Substitutions in a minibinder against a DUF2750 domain-containing protein

The surface covered by the binder combined strand, helix and loop, with hydrophobic side chains lying among many acidic ones. It belonged to a DUF2750 domain-containing protein from Pseudomonadota, and the binder was a 64-residue miniprotein. All structures and outcomes here came from computation, and no affinity was measured.

Target sequence: MTTQHPLLQMNAFERLEASVELIKTSGKLFILKDEHGCVMLTTDDEDGIPVWPESSLALLWATEDWSDCEAMEISTKDFLTKWVGGMTQDNLTVMICPVPGEEGEVMEPEEFAQQI

Starting binder: SNRDNYPFQIPFSPEIARRFRGARVRRIVPREGFYRVFIEFKGRVYNFLAESEEELEELLRILQ

Here is the predicted structure of the unmutated complex.
């Protein structure tokens, strides 16, 4: 019997809450990347960067047409100092822990930064 | 520097841009001294760095 990650049993808001706690505890988060940069997605004509609290959750997406993607760890320190400002200036959102078949909660980078 | 806010961007080159021919340009964000060009290609969004109007114009031409 294969045990699924507990967050897969949660809805988007619950995954947001759990992700924030995991990221605060570990001091890191994960994104997906390919050879050309970090993966960004669009929802309702807004572009955003999906983030995950653990690499295994990000890697659920790395199949078929996305098999060229890999998970990349970012410390919360680097996220706050190197990502938030530019994402804000470029009108990018953060998408917290989307899972296959379900979107994640969407949040402004500075708002997310305040929680982690 | 306004360029260093997050690390993953594609510096413009004609060779790299040709790999994205047919991409849909979503938006162009002018920054101080450069442009970020967001494109959609095969279900993903990428951003190019164009360091001048000349690079921006060539990028857009190549993507058509």

Each round altered the parent sequence, meaning the best design up to that point, and was compared with it. Substitutions always refer to the binder.

Round 1. F8Y added a hydroxyl to Phe8, a residue in the binder's N-terminal loop that touched target Lys33, Gly37, Cys38 and Met72. The substitution was predicted to be harmless, with no clear gain, and the parent sequence stayed. Tyr8 lay instead against target Ile49, Trp83, Met87 and Leu92 and hydrogen-bonded to the Met87 backbone. It may simply have traded one patch for another of similar value.

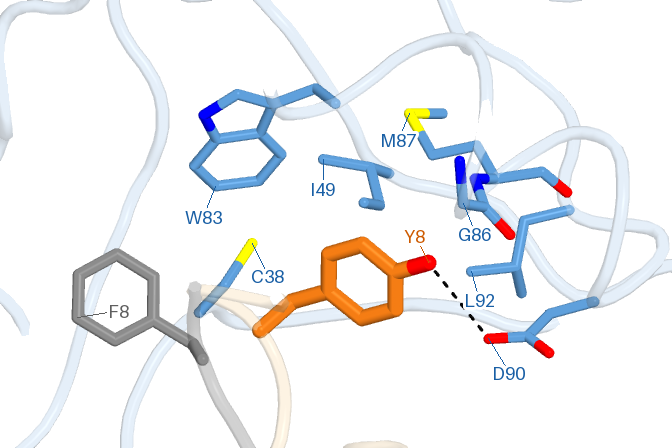
F8Y near target Ile49, Trp83, Met87 and Leu92, with the old side chain gray, the new one orange and target residues blue. Dashes in these pictures mark polar contacts in a single prediction; some don't hold up in repeat predictions, and the text doesn't count them.

Round 2. R36K exchanged one positive side chain for another in the binder's second strand, where Arg36 formed a salt bridge with target Asp90. Computed binding went up, and this design became the parent sequence. Lys36 kept the bridge and also rested against Asp90, although a few contacts elsewhere disappeared. The smaller charged group may have fitted better beside an aspartate that several binder residues shared.

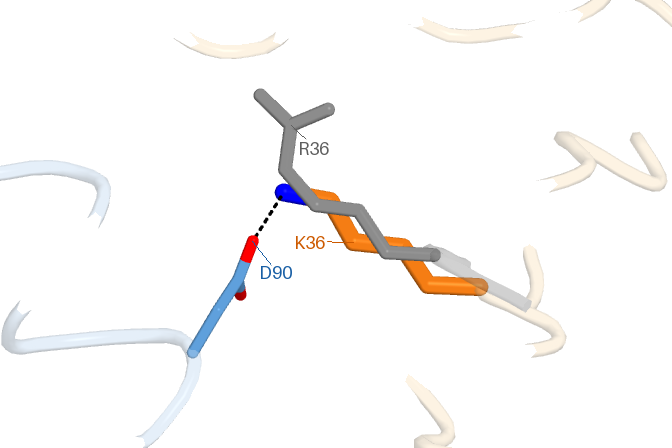
R36K beside target Asp90.

Round 3. D4N+Y6L altered the N-terminal loop. Asp4 had a backbone hydrogen bond with target Trp83. Tyr6 lay against target Ile49, Trp83, Gly86, Met87, Asp90 and Leu92, hydrogen-bonding to Asp90 and, through its backbone, to Lys82. The pair was predicted to be harmful and was dropped. Asn4 made no lasting contact, and Leu6 reached only Gly86. Losing the ring and its hydroxyl was the likelier cause, though neither substitution was tested alone.

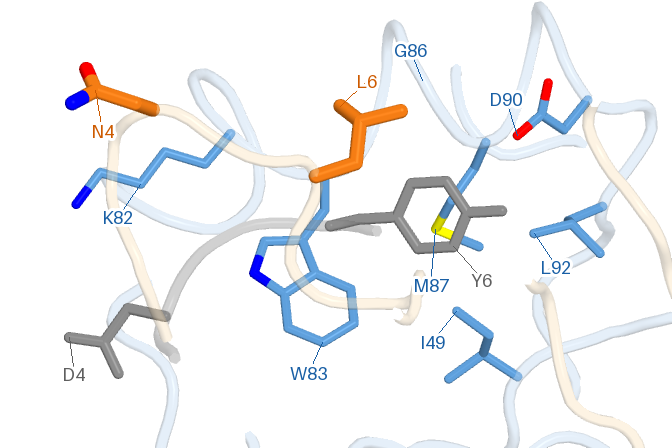
D4N+Y6L with target Lys82, Trp83, Gly86, Met87 and Asp90.

Round 4. V45F enlarged a side chain in the binder's third strand. Val45 shared a backbone hydrogen bond with target Met40 and nestled against Met40, Leu41, Thr42 and Asp47. Computed binding went down sharply. Phe45 touched only Met40, and the backbone bond was gone, suggesting that the ring was too bulky to let the two strands pair.

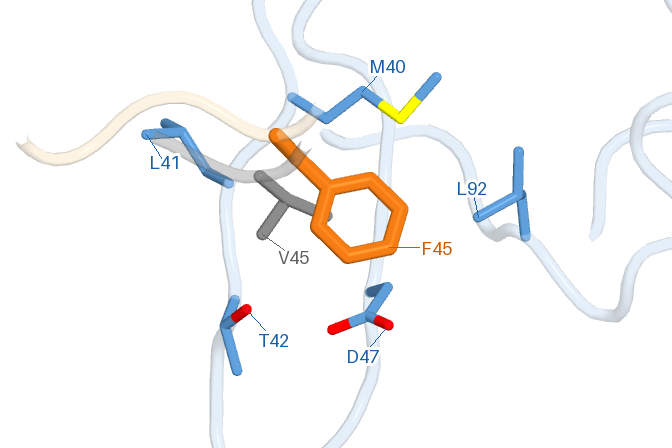
V45F with target Met40, Leu41, Thr42 and Asp47.

Round 5. R26E reversed a charge in the binder's first strand. Arg26 made a salt bridge with target Asp47 and hydrogen bonds to Thr42 and the Asp45 backbone. In the prediction the reversal proved harmless, leaving the parent sequence in place. Glu26 lost those interactions and sat near the like charge of Asp47. The contacts did not explain this tolerance, but the salt bridge appeared to be dispensable.

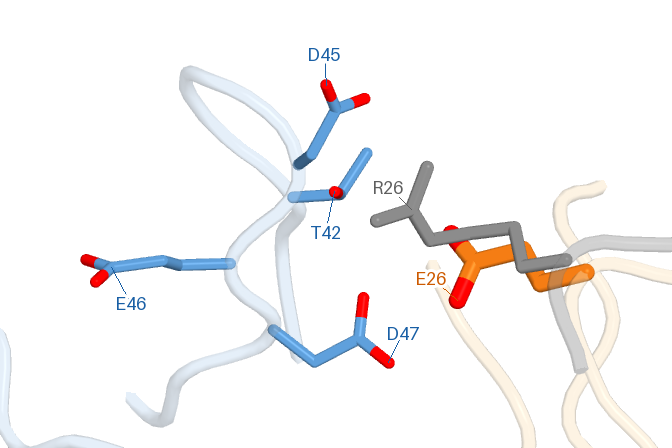
R26E with target Thr42, Asp45 and Asp47.

Round 6. R26P put proline in place of the same arginine, which reached target Thr42, Asp45 and Asp47. This time computed binding went down. Pro26 had no persistent contact with the target. Since glutamate had given up the same bonds without penalty, the cost probably came from proline itself, which lacks an amide hydrogen and tends to distort strands.

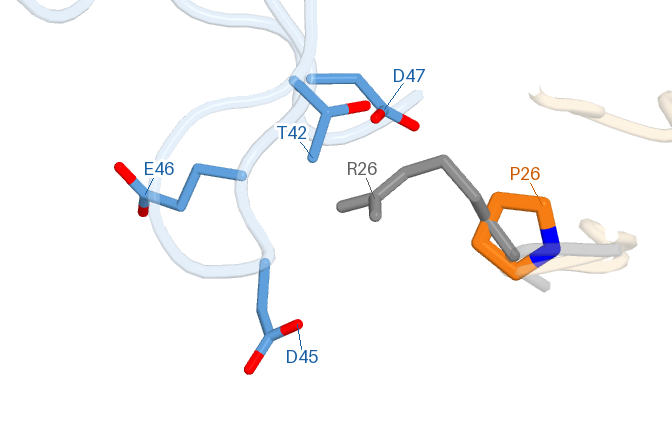
R26P with target Thr42, Asp45 and Asp47.

Round 7. V45D introduced a charge where binder Val45 paired with the backbone of target Met40 and touched Leu41, Thr42 and Asp47. It was predicted to be very harmful. Asp45 of the binder still touched Met40 and gained a hydrogen bond to Thr42, but the backbone pairing vanished, as it had with phenylalanine. A carboxylate probably suited neither the strand nor the nearby target Asp47, whereas valine is small, nonpolar and favors strands.

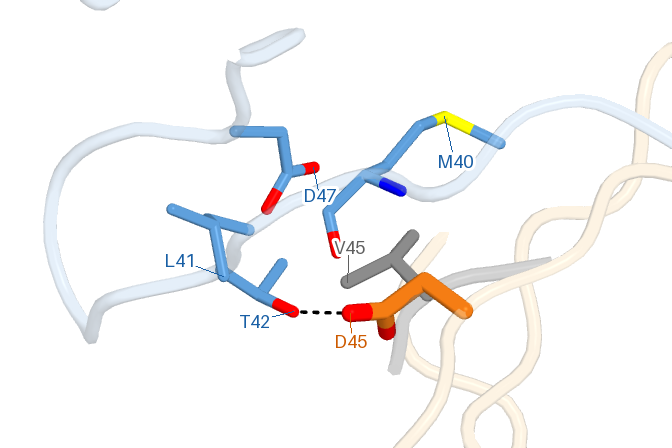
V45D with target Met40, Leu41, Thr42 and Asp47.

Round 8. D4L+F20Q replaced loop residue Asp4, with its backbone hydrogen bond to target Trp83, and Phe20, which leaned on target His36 from the binder's first helix. Computed binding went down steeply. Neither new residue held a contact, although binder Ile16 now met His36. Losing an aromatic partner for the histidine was a plausible cause, but its effect could not be separated from that of D4L.

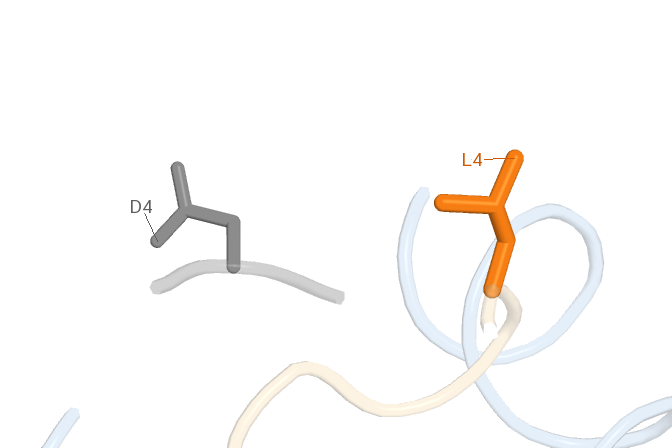
D4L, with the old binder laid onto the new pose and no target residue near enough to be drawn.

Round 9. R27N shortened and neutralized Arg27 in the binder's first strand, which linked target Asp47, by a salt bridge, to the backbone of Asp90, by a hydrogen bond. The substitution was predicted to be strongly harmful. Asn27 reached neither, and binder Arg26 also lost some contact with Asp47. Spanning these two parts of the target seemed to require a long, positive side chain.

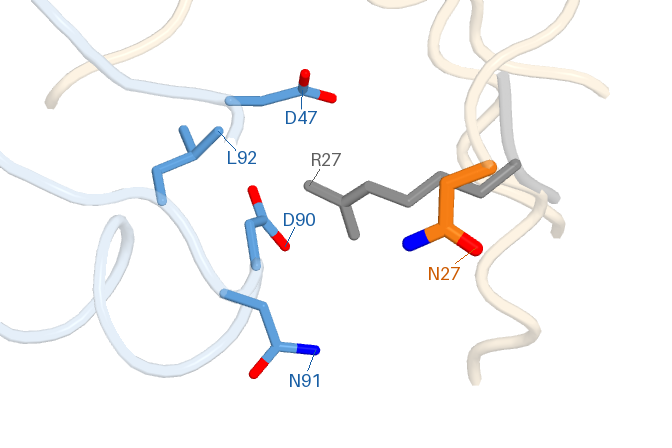
R27N with target Asp47 and Asp90.

Round 10. Y6R+R27G replaced both binder Tyr6, which covered the target patch around Trp83 and Met87, and Arg27, the link between target Asp47 and Asp90. Computed binding went down by a wide margin. The binder could not be placed reliably, so no new contacts could be read. Either substitution might have been responsible, since both positions had figured in earlier losses.

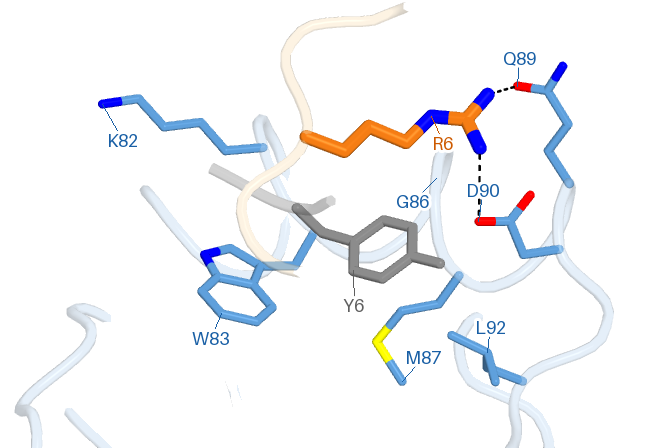
Y6R with target Trp83, Gly86, Met87, Asp90 and Leu92.

Round 11. Y6N+K36R put a small polar residue in place of Tyr6 on that same patch and restored arginine where binder Lys36 paired with target Asp90. The combination was predicted to be severely harmful. Again, no trustworthy binding arrangement emerged. The starting design had formed an interface with Arg36, so suspicion fell mainly on Asn6, which could offer little to a hydrophobic surface.

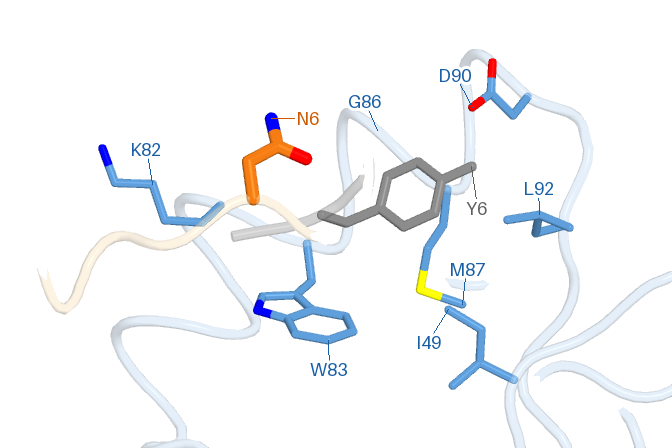
Y6N with target Ile49, Trp83, Met87, Asp90 and Leu92.

Round 12. F8Y+N47A changed Phe8, which in this parent touched target Gly37 and Cys38, and third-strand Asn47, which only grazed target Met40 and Asp90. Computed binding went up greatly, and the design became the parent sequence. Tyr8 settled among target Cys38, Met40, Ile49, Trp83, Gly86, Met87, Asp90 and Leu92, hydrogen-bonding to Asp90 and the backbones of Gly86 and Met87. Binder Tyr6 left Trp83 and bonded to target Gln89, while Pro7 met target Lys82 and Trp83. Ala47 merely brushed Met40. The smaller alanine may have made room for Tyr8, but N47A was never tested alone and F8Y had been neutral in the earlier parent, so the credit belonged to the pair.

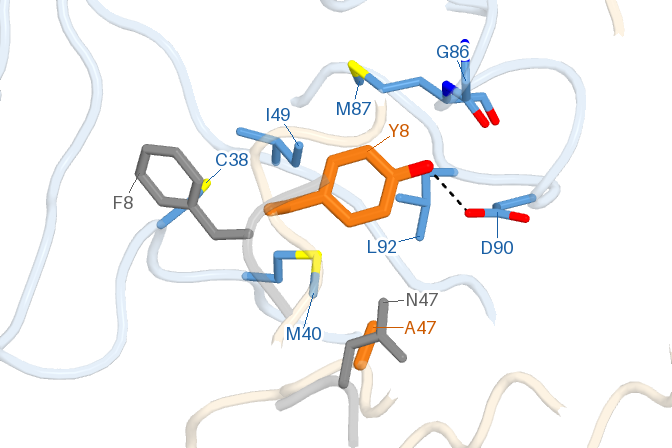
F8Y+N47A with target Cys38, Met40, Ile49, Gly86, Met87, Asp90 and Leu92.

Round 13. E40R reversed the charge of Glu40 in the binder's second strand, a residue in only glancing contact with target Thr42. The prediction marked it as harmful. Arg40 made no more of Thr42, and binder Tyr6 lost its contacts with target Gln89 and Asp90. The local contacts offered no explanation, though crowding of positive charge on an arginine-rich sheet was one possibility.

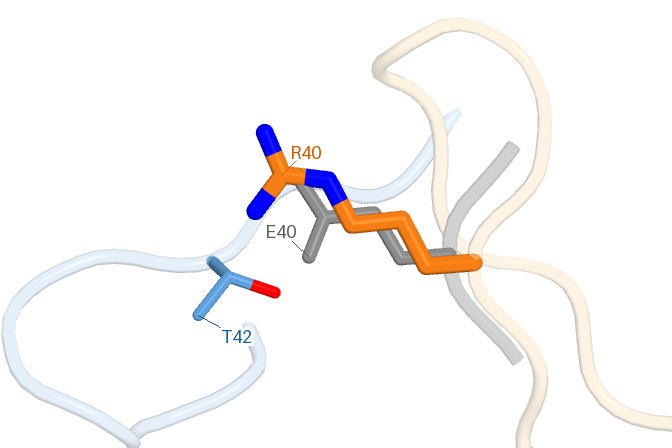
E40R beside target Thr42.

Round 14. R26Y placed an aromatic ring where binder Arg26 hydrogen-bonded to target Thr42 and formed a salt bridge with Asp47. Computed binding went down heavily. Tyr26 touched and hydrogen-bonded to Asp47 but lost Thr42, and binder Tyr6 slipped off target Asp90. Given that glutamate had been tolerated in an earlier parent, the stiff, bulky ring was a likelier problem than the missing charge.

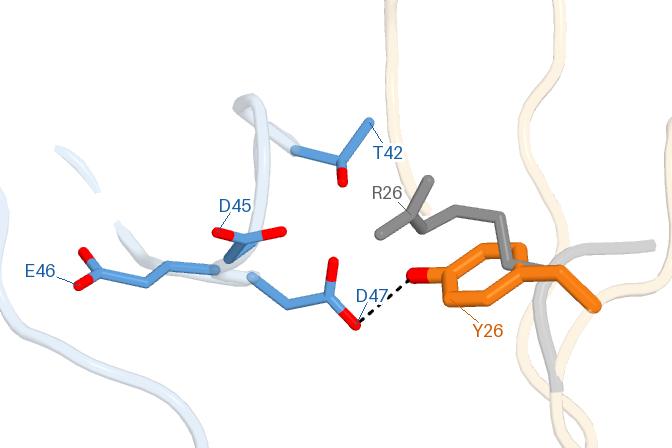
R26Y with target Thr42, Asp45 and Asp47.

Round 15. I16R+K36R replaced Ile16, a helix residue that skimmed target His36, and binder Lys36, the salt-bridge partner of target Asp90. Together they were predicted to be harmful. Arg16 found no stable partner, Arg36 kept the same contacts as lysine, and binder Tyr6 lost touch with Asp90. The result agreed with the preference for lysine in round 2, though I16R may have contributed.

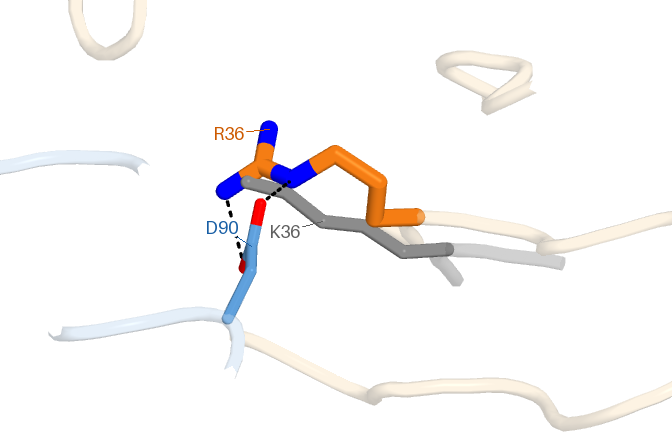
K36R beside target Asp90.

Round 16. N5D+R31Y changed loop residue Asn5, which rested on target Lys82, and first-strand Arg31, which had a salt bridge with target Asp90 and a hydrogen bond to the Gln89 backbone. Computed binding stayed about level, and the parent sequence was retained. Asp5 only brushed target Lys82 and Gly86. Tyr31 kept the bond to Gln89 and hydrogen-bonded to Asp90, so a neutral donor could apparently stand in for arginine, at least alongside N5D.

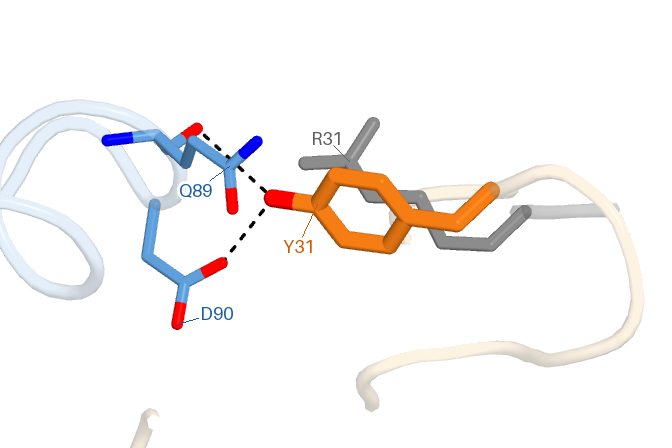
R31Y with target Gln89 and Asp90.

Round 17. N2Y+R26Y put tyrosines in place of Asn2, a loop residue that scarcely reached target Gln89, and Arg26, the partner of target Thr42 and Asp47. The pair was predicted to be harmful. Tyr2 made no consistent contact, Tyr26 again engaged only Asp47, and binder Tyr8 lost its hydrogen bond to the target's Met87 backbone. The drop was milder than with R26Y alone, for reasons the contacts did not reveal.

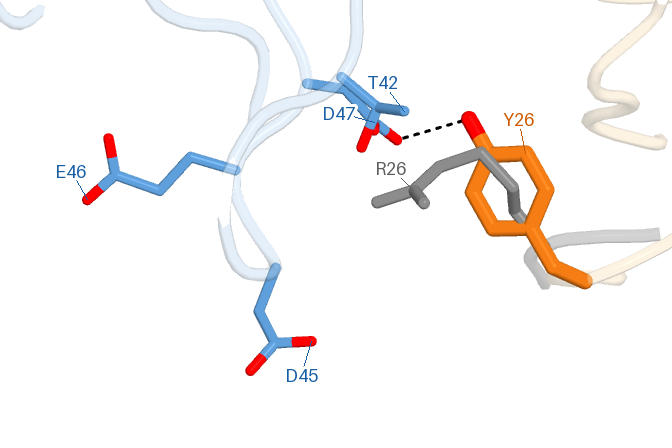
R26Y with target Thr42, Asp45 and Asp47.

Round 18. K36R+A47P changed binder Lys36, which paired with target Asp90, and Ala47, which lightly touched target Met40. Computed binding went down a long way. Arg36 kept the salt bridge and Pro47 pressed against Met40, but binder Pro7, Arg19 and Arg31 lost contacts with target Lys82, His36 and Gln89, respectively. Proline probably strained the strand that carried Val45, adding to any cost of arginine.

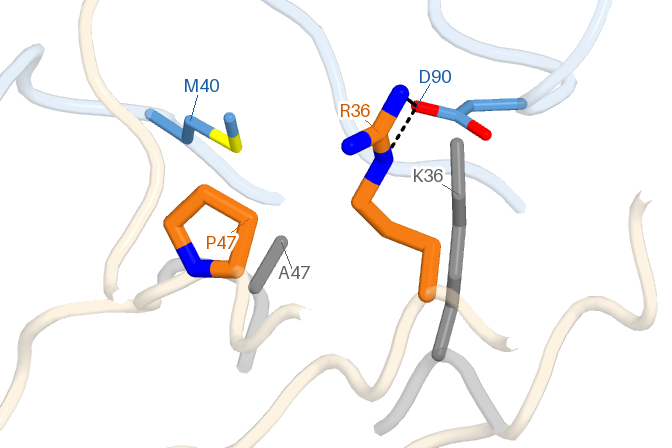
K36R+A47P with target Met40 and Asp90.

The best design overall came from round 12 and carried F8Y+R36K+N47A. Its computed binding was far above that of the starting design, and its interface was modelled with confidence.

Final binder: SNRDNYPYQIPFSPEIARRFRGARVRRIVPREGFYKVFIEFKGRVYAFLAESEEELEELLRILQ

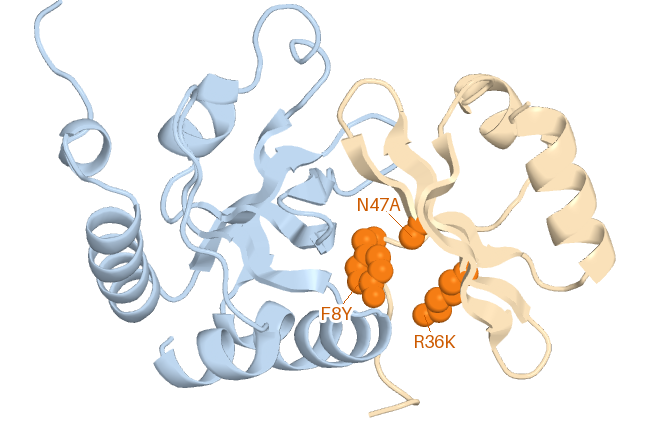
The whole final complex, with the target pale blue, the binder pale orange and side chains that differ from the start shown as orange spheres.

The predictions favored a binder that covered the target's hydrophobic patch at Ile49, Trp83, Met87 and Leu92 with an aromatic ring able to hydrogen-bond as well. Binder Tyr8 filled that role when accompanied by a small Ala47, with Tyr6 and Pro7 lying along the adjacent target helix. They also favored a compact, nonpolar Val45 paired with the backbone of target Met40, a long, positive Arg27 between target Asp47 and Asp90, and lysine over arginine at binder position 36. Position 31 accepted arginine or, alongside N5D, tyrosine as a donor to Gln89 and Asp90. Binder Phe20 and Tyr46 lay against target His36, and Arg19 and Arg44 paired with the acidic target loops, although none of these was tested alone.

The predictions disfavored bulk or negative charge at binder position 45, shortening Arg27, tyrosine at position 26 and proline in the contacting strands. Every design that replaced Tyr6 also fared worse, though always with a second substitution. Positive charge was no general remedy on this acidic surface: arginine at position 40 lowered computed binding, while glutamate at position 26 left it about the same.